Scientist: The target is a DUF3791 domain-containing protein from the Terrabacteria group: MTELEHRQIDFSVFVLYRLAERWNKSVPETYRILDKADALDGYLIPGYDMLHTLGSEYLINDVTDYVRDHGALV

The starting antibody Fv, numbered sequentially along each chain, is: VH: QVQLQQSGPRLVRPSQTLSLTCAISGDSVSSSTALWNWIRQSPSRGLEWLGYTFYRKKFHNDYAVSVKSRITVNPDTSRNQFTLQLNSVTPEDTALYYCARLGTKGYFDYWGQGTLVTVSS VL: QSALTQPASVSGSPGQSITISCTGTSSDVYFFYYVSWYQQHPDKAPKVLLYYVSERPSGVSSRFSGSKSGNTASLTISGLQAEDQADYHCSSDDDDDARVFGGGTKLTVL

Predicted starting complex, target first:
């Protein structure tokens, strides 16, 4: 596993825990919502270069909007 | 080679608006891989990040809590620059102001030359 | 008050090693994945030394190294030289602001 891949995974885990807190949901349930929207491979990983440099408030709102656009009720 | 050139007045009176401009060469203010920041430095508070603008489908902003009610950072794609507006200044806003680019590695890689702004009667 | 705490000053002799600490007041471990360090000589803009805690940009001497333990990041300067006399700033993010800086550390080379 490359150093970039480790950083992308760590970033995705950070986002997962911050979303669970924001949505007041368990981590497993939050993961299922992200997975159903294909947010990991379709959003977080491809966008890593810019997304990981952004402030967490914007980032968490942007991910929330992404999953809502893909049918999630959060 | 990215270069940032600052301009703007050095003396501002209390209650007025501080306005500074940062002109960009070697990159675009609408780059999808860069954040365009204002940072200031004073002896009493050291370096303070003030805010940034960045482009992702449209321009977005984020600002430090301490100045959020008074600050605006505006991009200008036609002139390839971005501006700081800080309203209702007091002597506590006296500082050396920098613009800076933050790249995809998450650090400030290019800085303007700095503009010392004095807020005084 | 800064979310990142640095000592106000440190000193060392030429050839020695010194370490400057940067401690977060938040317990959020993630904020220290993206610690960067800047050197600033008088009347100059800061210049990056390290990013991602320990990575050096091209052109930065290997005498500068970084590490992290818990919520404390450290900058170590080995083989101290007179030109290392400068101010040193750490930076990261926190819960409220997209970026924050430590208060800065003045390094004196005696």

Every structure and binding outcome here comes from computation, not experiment.

The first round makes two edits, Y to W at VH position 55 and Y to W at VL position 34. What happens?

Colleague: The pair is predicted to be neutral, so the starting Fv remains the working design. In CDR-L1, W34 keeps the tyrosine's contact with target H52 and also reaches F11, for no net gain. VH position 55 only grazes target M50 with either ring.

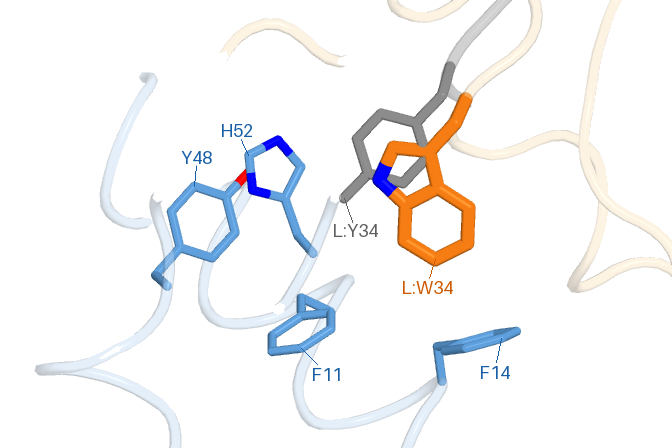
VL Y to W at position 34 near target F11, F14, Y48 and H52, with the old side chain gray, the new one orange and target residues blue. Each close-up shows one of several predicted models, with close polar atoms joined by dashes; only those that persist from model to model count as bonds in the text.

Scientist: What about S to V at VH position 32, with Y to I at 52 and E to D at 55 in VL?

Colleague: Computed binding goes down, and the edits are dropped. In CDR-L2, I52 still rests against target R7 but cannot make the tyrosine's hydrogen bond to target H52. That is a plausible cost, since VL D55 preserves the salt bridge to R7 and VH position 32 stays peripheral.

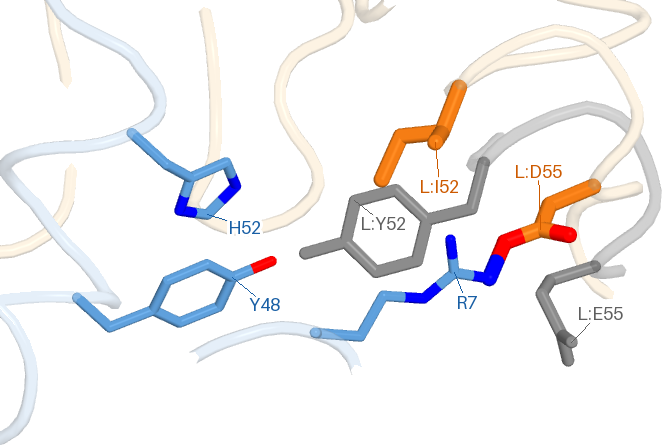
VL Y to I at position 52 and E to D at 55, with target R7, Y48 and H52.

Scientist: And T to D at position 33 with F to W at 54, both in VH?

Colleague: This is predicted to strengthen binding and becomes the working design. In CDR-H2, the larger ring keeps target L54 and trades Y58 for M50, while VH D33 only brushes M50. Elsewhere, VH H60 gains a hydrogen bond to target Y58, and other bonds come and go. Neither edit can take sole credit.

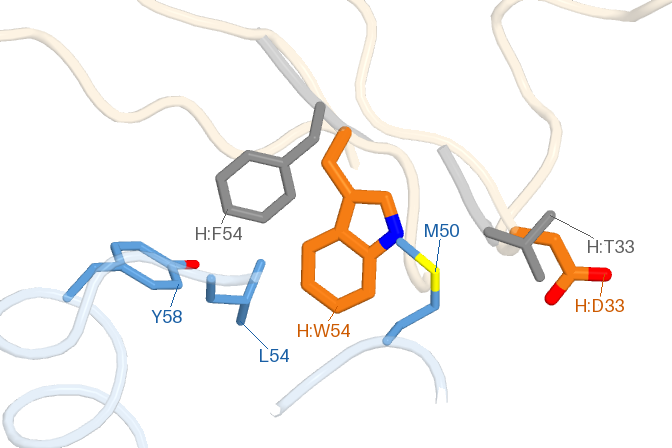
VH F to W at position 54 and T to D at 33, with target M50, L54 and Y58.

Scientist: How do F to Y at position 31 and A to L at 98 fare in VL?

Colleague: They score far below the working design and are discarded. F31 in CDR-L1 lies against target F14, whereas the tyrosine finds no stable contact, perhaps because its hydroxyl fits poorly there. Neighboring VL Y30 also loses target F11. The new packing of VL L98 against target L54 does not compensate.

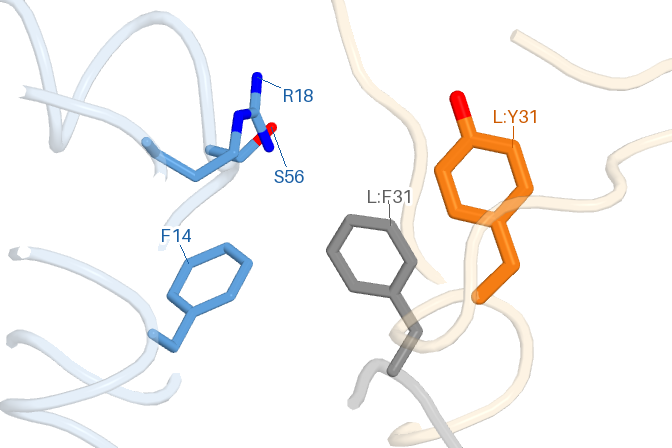
VL F to Y at position 31, with target F14, R18 and S56.

Scientist: Suppose VL takes F to M at position 31 and Y to N at 34?

Colleague: That is predicted to be strongly deleterious, so neither stays. M31 gives up target F14, and VL Y30 again loses target F11. The short N34 hardly reaches target H52, where the tyrosine packs while hydrogen bonding to target Y48. Both rings probably provide reach and flat surface that their replacements lack.

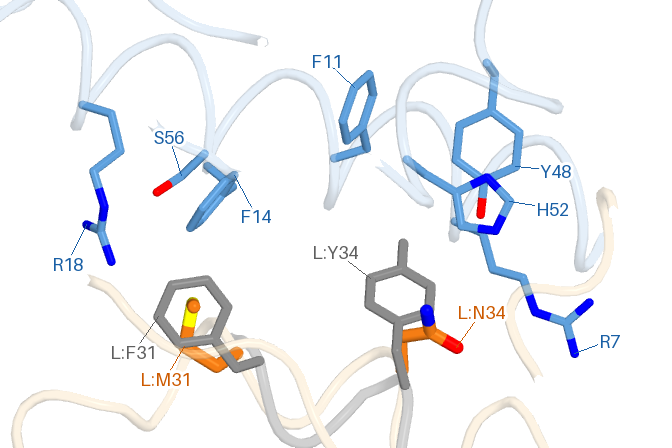
VL Y to N at position 34 and F to M at 31, with target R7, F11, F14, R18, Y48, H52 and S56.

Scientist: The next round edits VH: W to F at position 54, K to G at 57 and H to R at 60. The result?

Colleague: Computed binding goes up, and all three enter the working design. R60 keeps the histidine's packing and hydrogen bond with target Y58, and its long, positive side chain adds a salt bridge to target D62. VH F54 returns from target M50 to Y58, and VH R56 gains packing against target Y43 and L51. Position 57 has no lasting contact either way. The salt bridge is an attractive explanation, though it is not isolated.

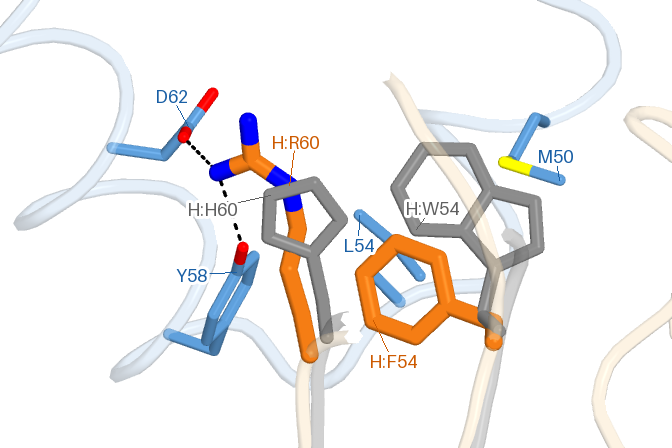
VH W to F at position 54 and H to R at 60, with target M50, L54, Y58 and D62.

Scientist: What follows from L to N at VH position 102, plus D to W at 28 and Y to L at 52 in VL?

Colleague: They are predicted to weaken binding greatly and are rejected. No reliable bound structure emerges, so only the old contacts can guide us. VH L102 in CDR-H3 covers target T53, VL D28 meets target F14 and R18, and VL Y52 holds target R7 and H52. Disturbing any of these could contribute.

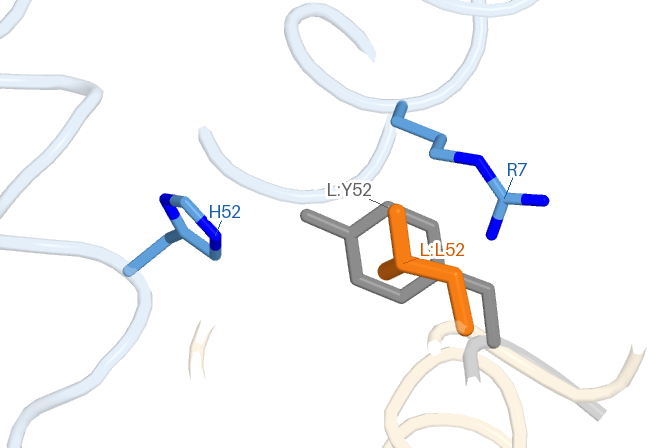
VL Y to L at position 52, with target R7 and H52.

Scientist: And L to V at VH position 35, with D to L at 28 and R to Q at 99 in VL?

Colleague: Computed binding falls sharply, and the working design stands. The shorter V35 in CDR-H1 keeps target M50 and L54 but loses T53. Q99 in CDR-L3 lacks the arginine's hydrogen bond to the T53 backbone, and VL L28 loses target F14 and the salt bridge to R18. Loosening T53 from both chains may be especially costly.

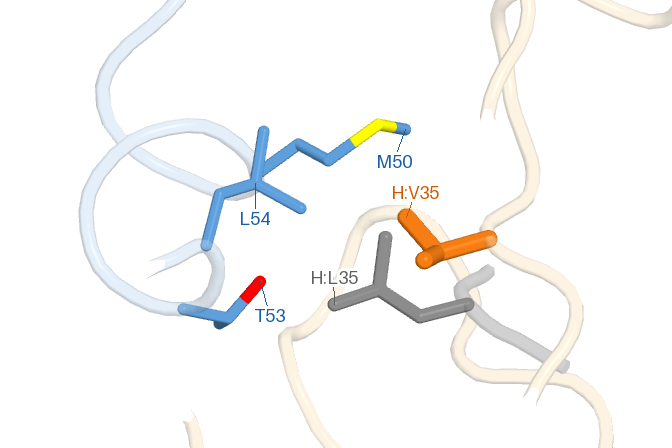
VH L to V at position 35, with target M50, T53 and L54.

Scientist: What about G to V at VH position 103 and R to D at VL position 99?

Colleague: The pair is predicted to be deleterious and is left behind. VH position 103 only skims target T53 either way, but VL D99 loses the backbone hydrogen bond, and VH L35 slips off target T53 and L54. Aspartate is short and cannot donate that bond, which again suggests arginine suits this spot.

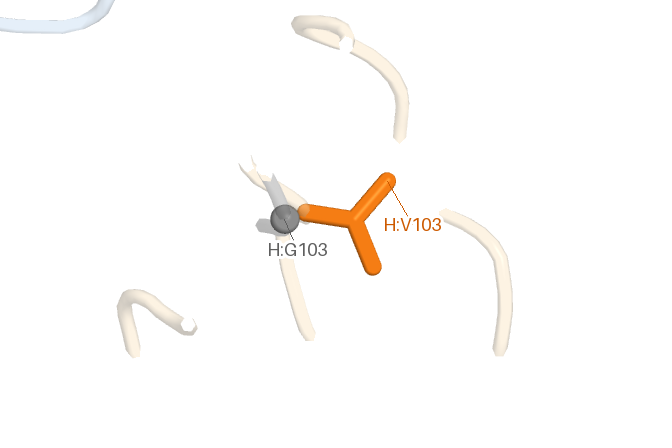
VH G to V at position 103, with no target residue close enough to draw.

Scientist: Then Y to F at VH position 55 and D to I at VL position 28?

Colleague: Computed binding is about unchanged, so the working design stays. VH position 55 remains marginal, while VL I28 loses both target F14 and the salt bridge to R18. D28 therefore looks dispensable, hinting that its lost contacts alone do not explain the earlier large drops.

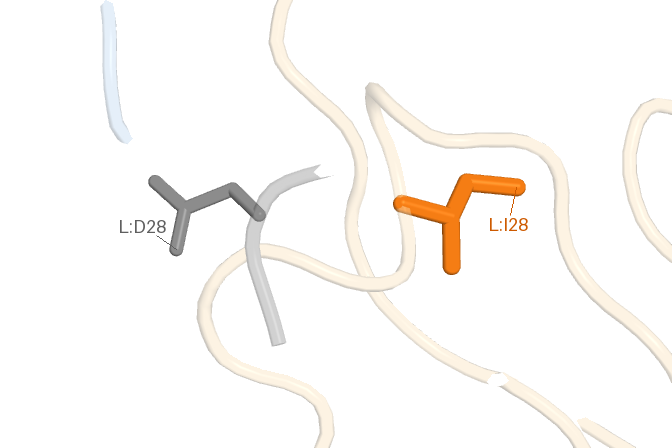
VL D to I at position 28, with the old binder laid onto the new pose and no target residue close enough to draw.

Scientist: This round has F to L at VH position 54, with Y to L at 30 and F to L at 31 in VL. How does it score?

Colleague: Far below the working design, so it is dropped. The original rings cover two patches: VH F54 lies against target L54 and Y58, while VL Y30 and F31 together touch target D10, F11, F14 and S56. Leucines may be too small to replace them all, but the modelled complex is too uncertain to show new contacts.

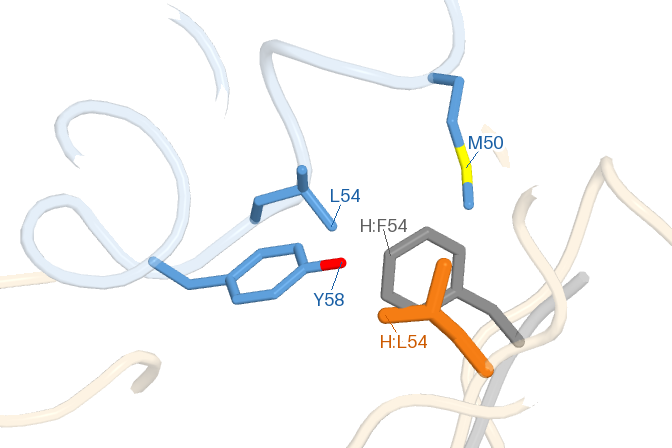
VH F to L at position 54, with target M50, L54 and Y58.

Scientist: What do A to Y at position 34 and Y to L at 52 do in VH?

Colleague: They are predicted to weaken binding and are not kept. L52 packs against target L54 but gives up the tyrosine's hydrogen bond to the G55 backbone, while VH position 34 scarcely meets target M50. Contacts form around target G55, E57 and Y58, as VL loses bonds to target H52 and R7, suggesting a less favorable seating of the Fv.

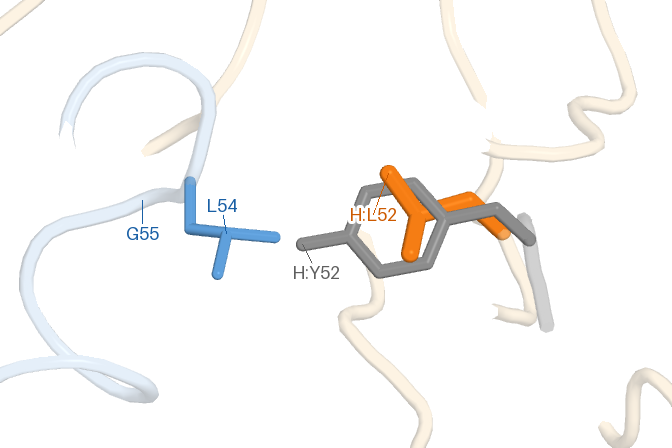
VH Y to L at position 52, with target L54 and G55.

Scientist: And Y to R at position 30 with F to W at 31 in VL?

Colleague: That is predicted to be neutral, leaving the working design as it is. R30 loses the tyrosine's packing on target D10, F11 and F14, but W31 holds on to F14. A hydrophobic ring there may be enough, though the contacts do not really explain why losing Y30 costs so little.

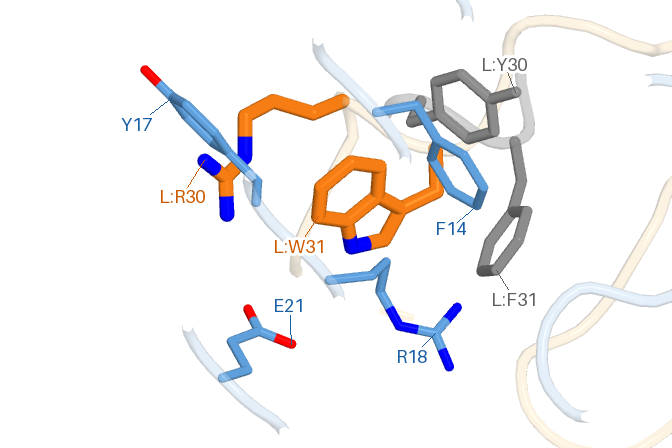
VL Y to R at position 30 and F to W at 31, with the old binder laid onto the new pose, near target F14, Y17, R18 and E21.

Scientist: How about D to I at position 95 and A to T at 98 in VL?

Colleague: Computed binding drops steeply, and both are discarded. D95 in CDR-L3 forms a salt bridge with target R18, which isoleucine cannot do, whereas A98 only grazes target G55. The lost charge is the likelier cause, but without a dependable new pose this remains a guess.

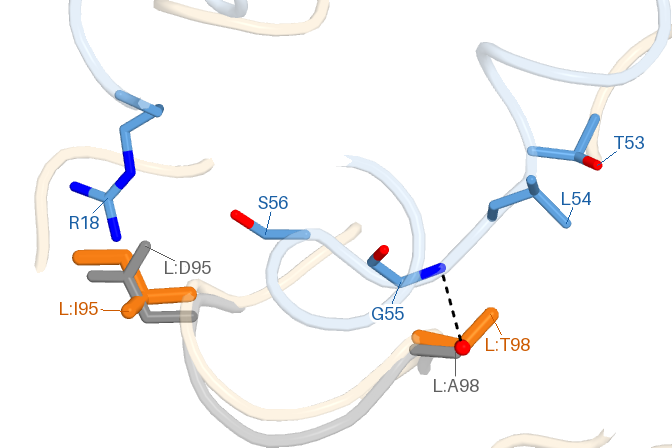
VL D to I at position 95 and A to T at 98, with target R18, T53, L54, G55 and S56.

Scientist: In the same VL loop, what about D to P at position 93 and D to G at 94?

Colleague: These are predicted to be beneficial and join the working design. Neither position touches the target much, before or after. However, the backbone of VL D95 gains a hydrogen bond to target S56, while VL E55 loses its salt bridge to target R7. Proline restricts a backbone and glycine permits unusual turns, so together they may reshape the loop. Shedding negative charge near an acidic target could also help.

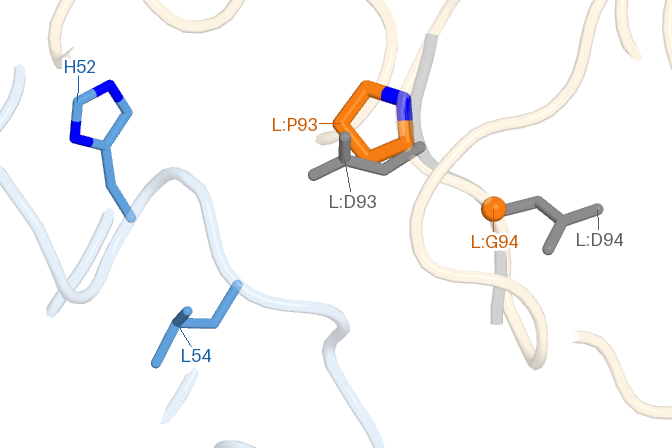
VL D to G at position 94 and D to P at 93, with target H52 and L54.

Scientist: And S to F at position 32 with A to I at 34 in VH?

Colleague: They score about level with the working design and are not adopted. Both larger side chains still only brush target M50. VH D33 and F54 gain packing on M50, perhaps offset by D33 nearing the like-charged target D49 and VH R60 losing its salt bridge to target D62.

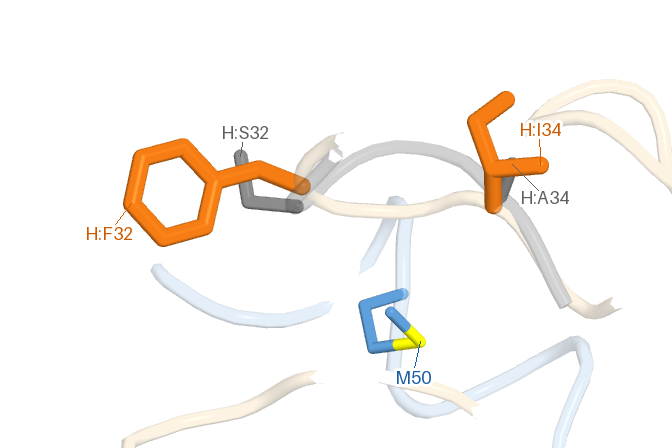
VH A to I at position 34 and S to F at 32, with target M50.

Scientist: Which design comes out best overall?

Colleague: The one carrying VH D33, G57 and R60 with VL P93 and G94. Its predicted binding is far better than the start's, and its interface is modelled with confidence: VH: QVQLQQSGPRLVRPSQTLSLTCAISGDSVSSSDALWNWIRQSPSRGLEWLGYTFYRGKFRNDYAVSVKSRITVNPDTSRNQFTLQLNSVTPEDTALYYCARLGTKGYFDYWGQGTLVTVSS VL: QSALTQPASVSGSPGQSITISCTGTSSDVYFFYYVSWYQQHPDKAPKVLLYYVSERPSGVSSRFSGSKSGNTASLTISGLQAEDQADYHCSSPGDDDARVFGGGTKLTVL

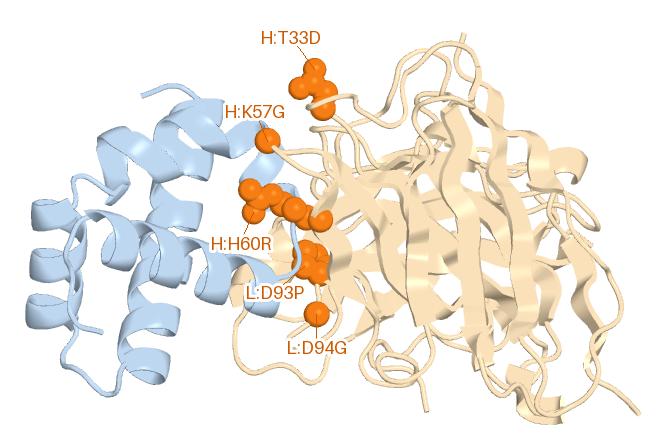
The whole final complex, with the target pale blue, the binder pale orange and side chains that differ from the start as orange spheres.

Scientist: So what does this target want from a binder?

Colleague: The predictions favor a close grip on the target stretch from M50 to G55. VH L35 and L102 supply hydrophobic packing, while VH Y52, VH T104 and VL R99 supply hydrogen bonds. Beside it, they favor an aromatic ring at VH 54 and arginines at VH 56 and 60, facing target D62.

In VL, they favor F or W at 31 against target F14, a large aromatic at 34 and tyrosine at 52 around target H52, and aspartate at 95 opposite target R18, preceded by proline and glycine. VL D28 and Y30 appear more replaceable, and extra bulk at VH 32 and 34 brings no predicted gain.

The predictions argue against trading the central rings for smaller side chains, putting tyrosine or methionine at VL 31, or giving up contacts with target T53. Because every round combines edits, each single-position preference remains an inference.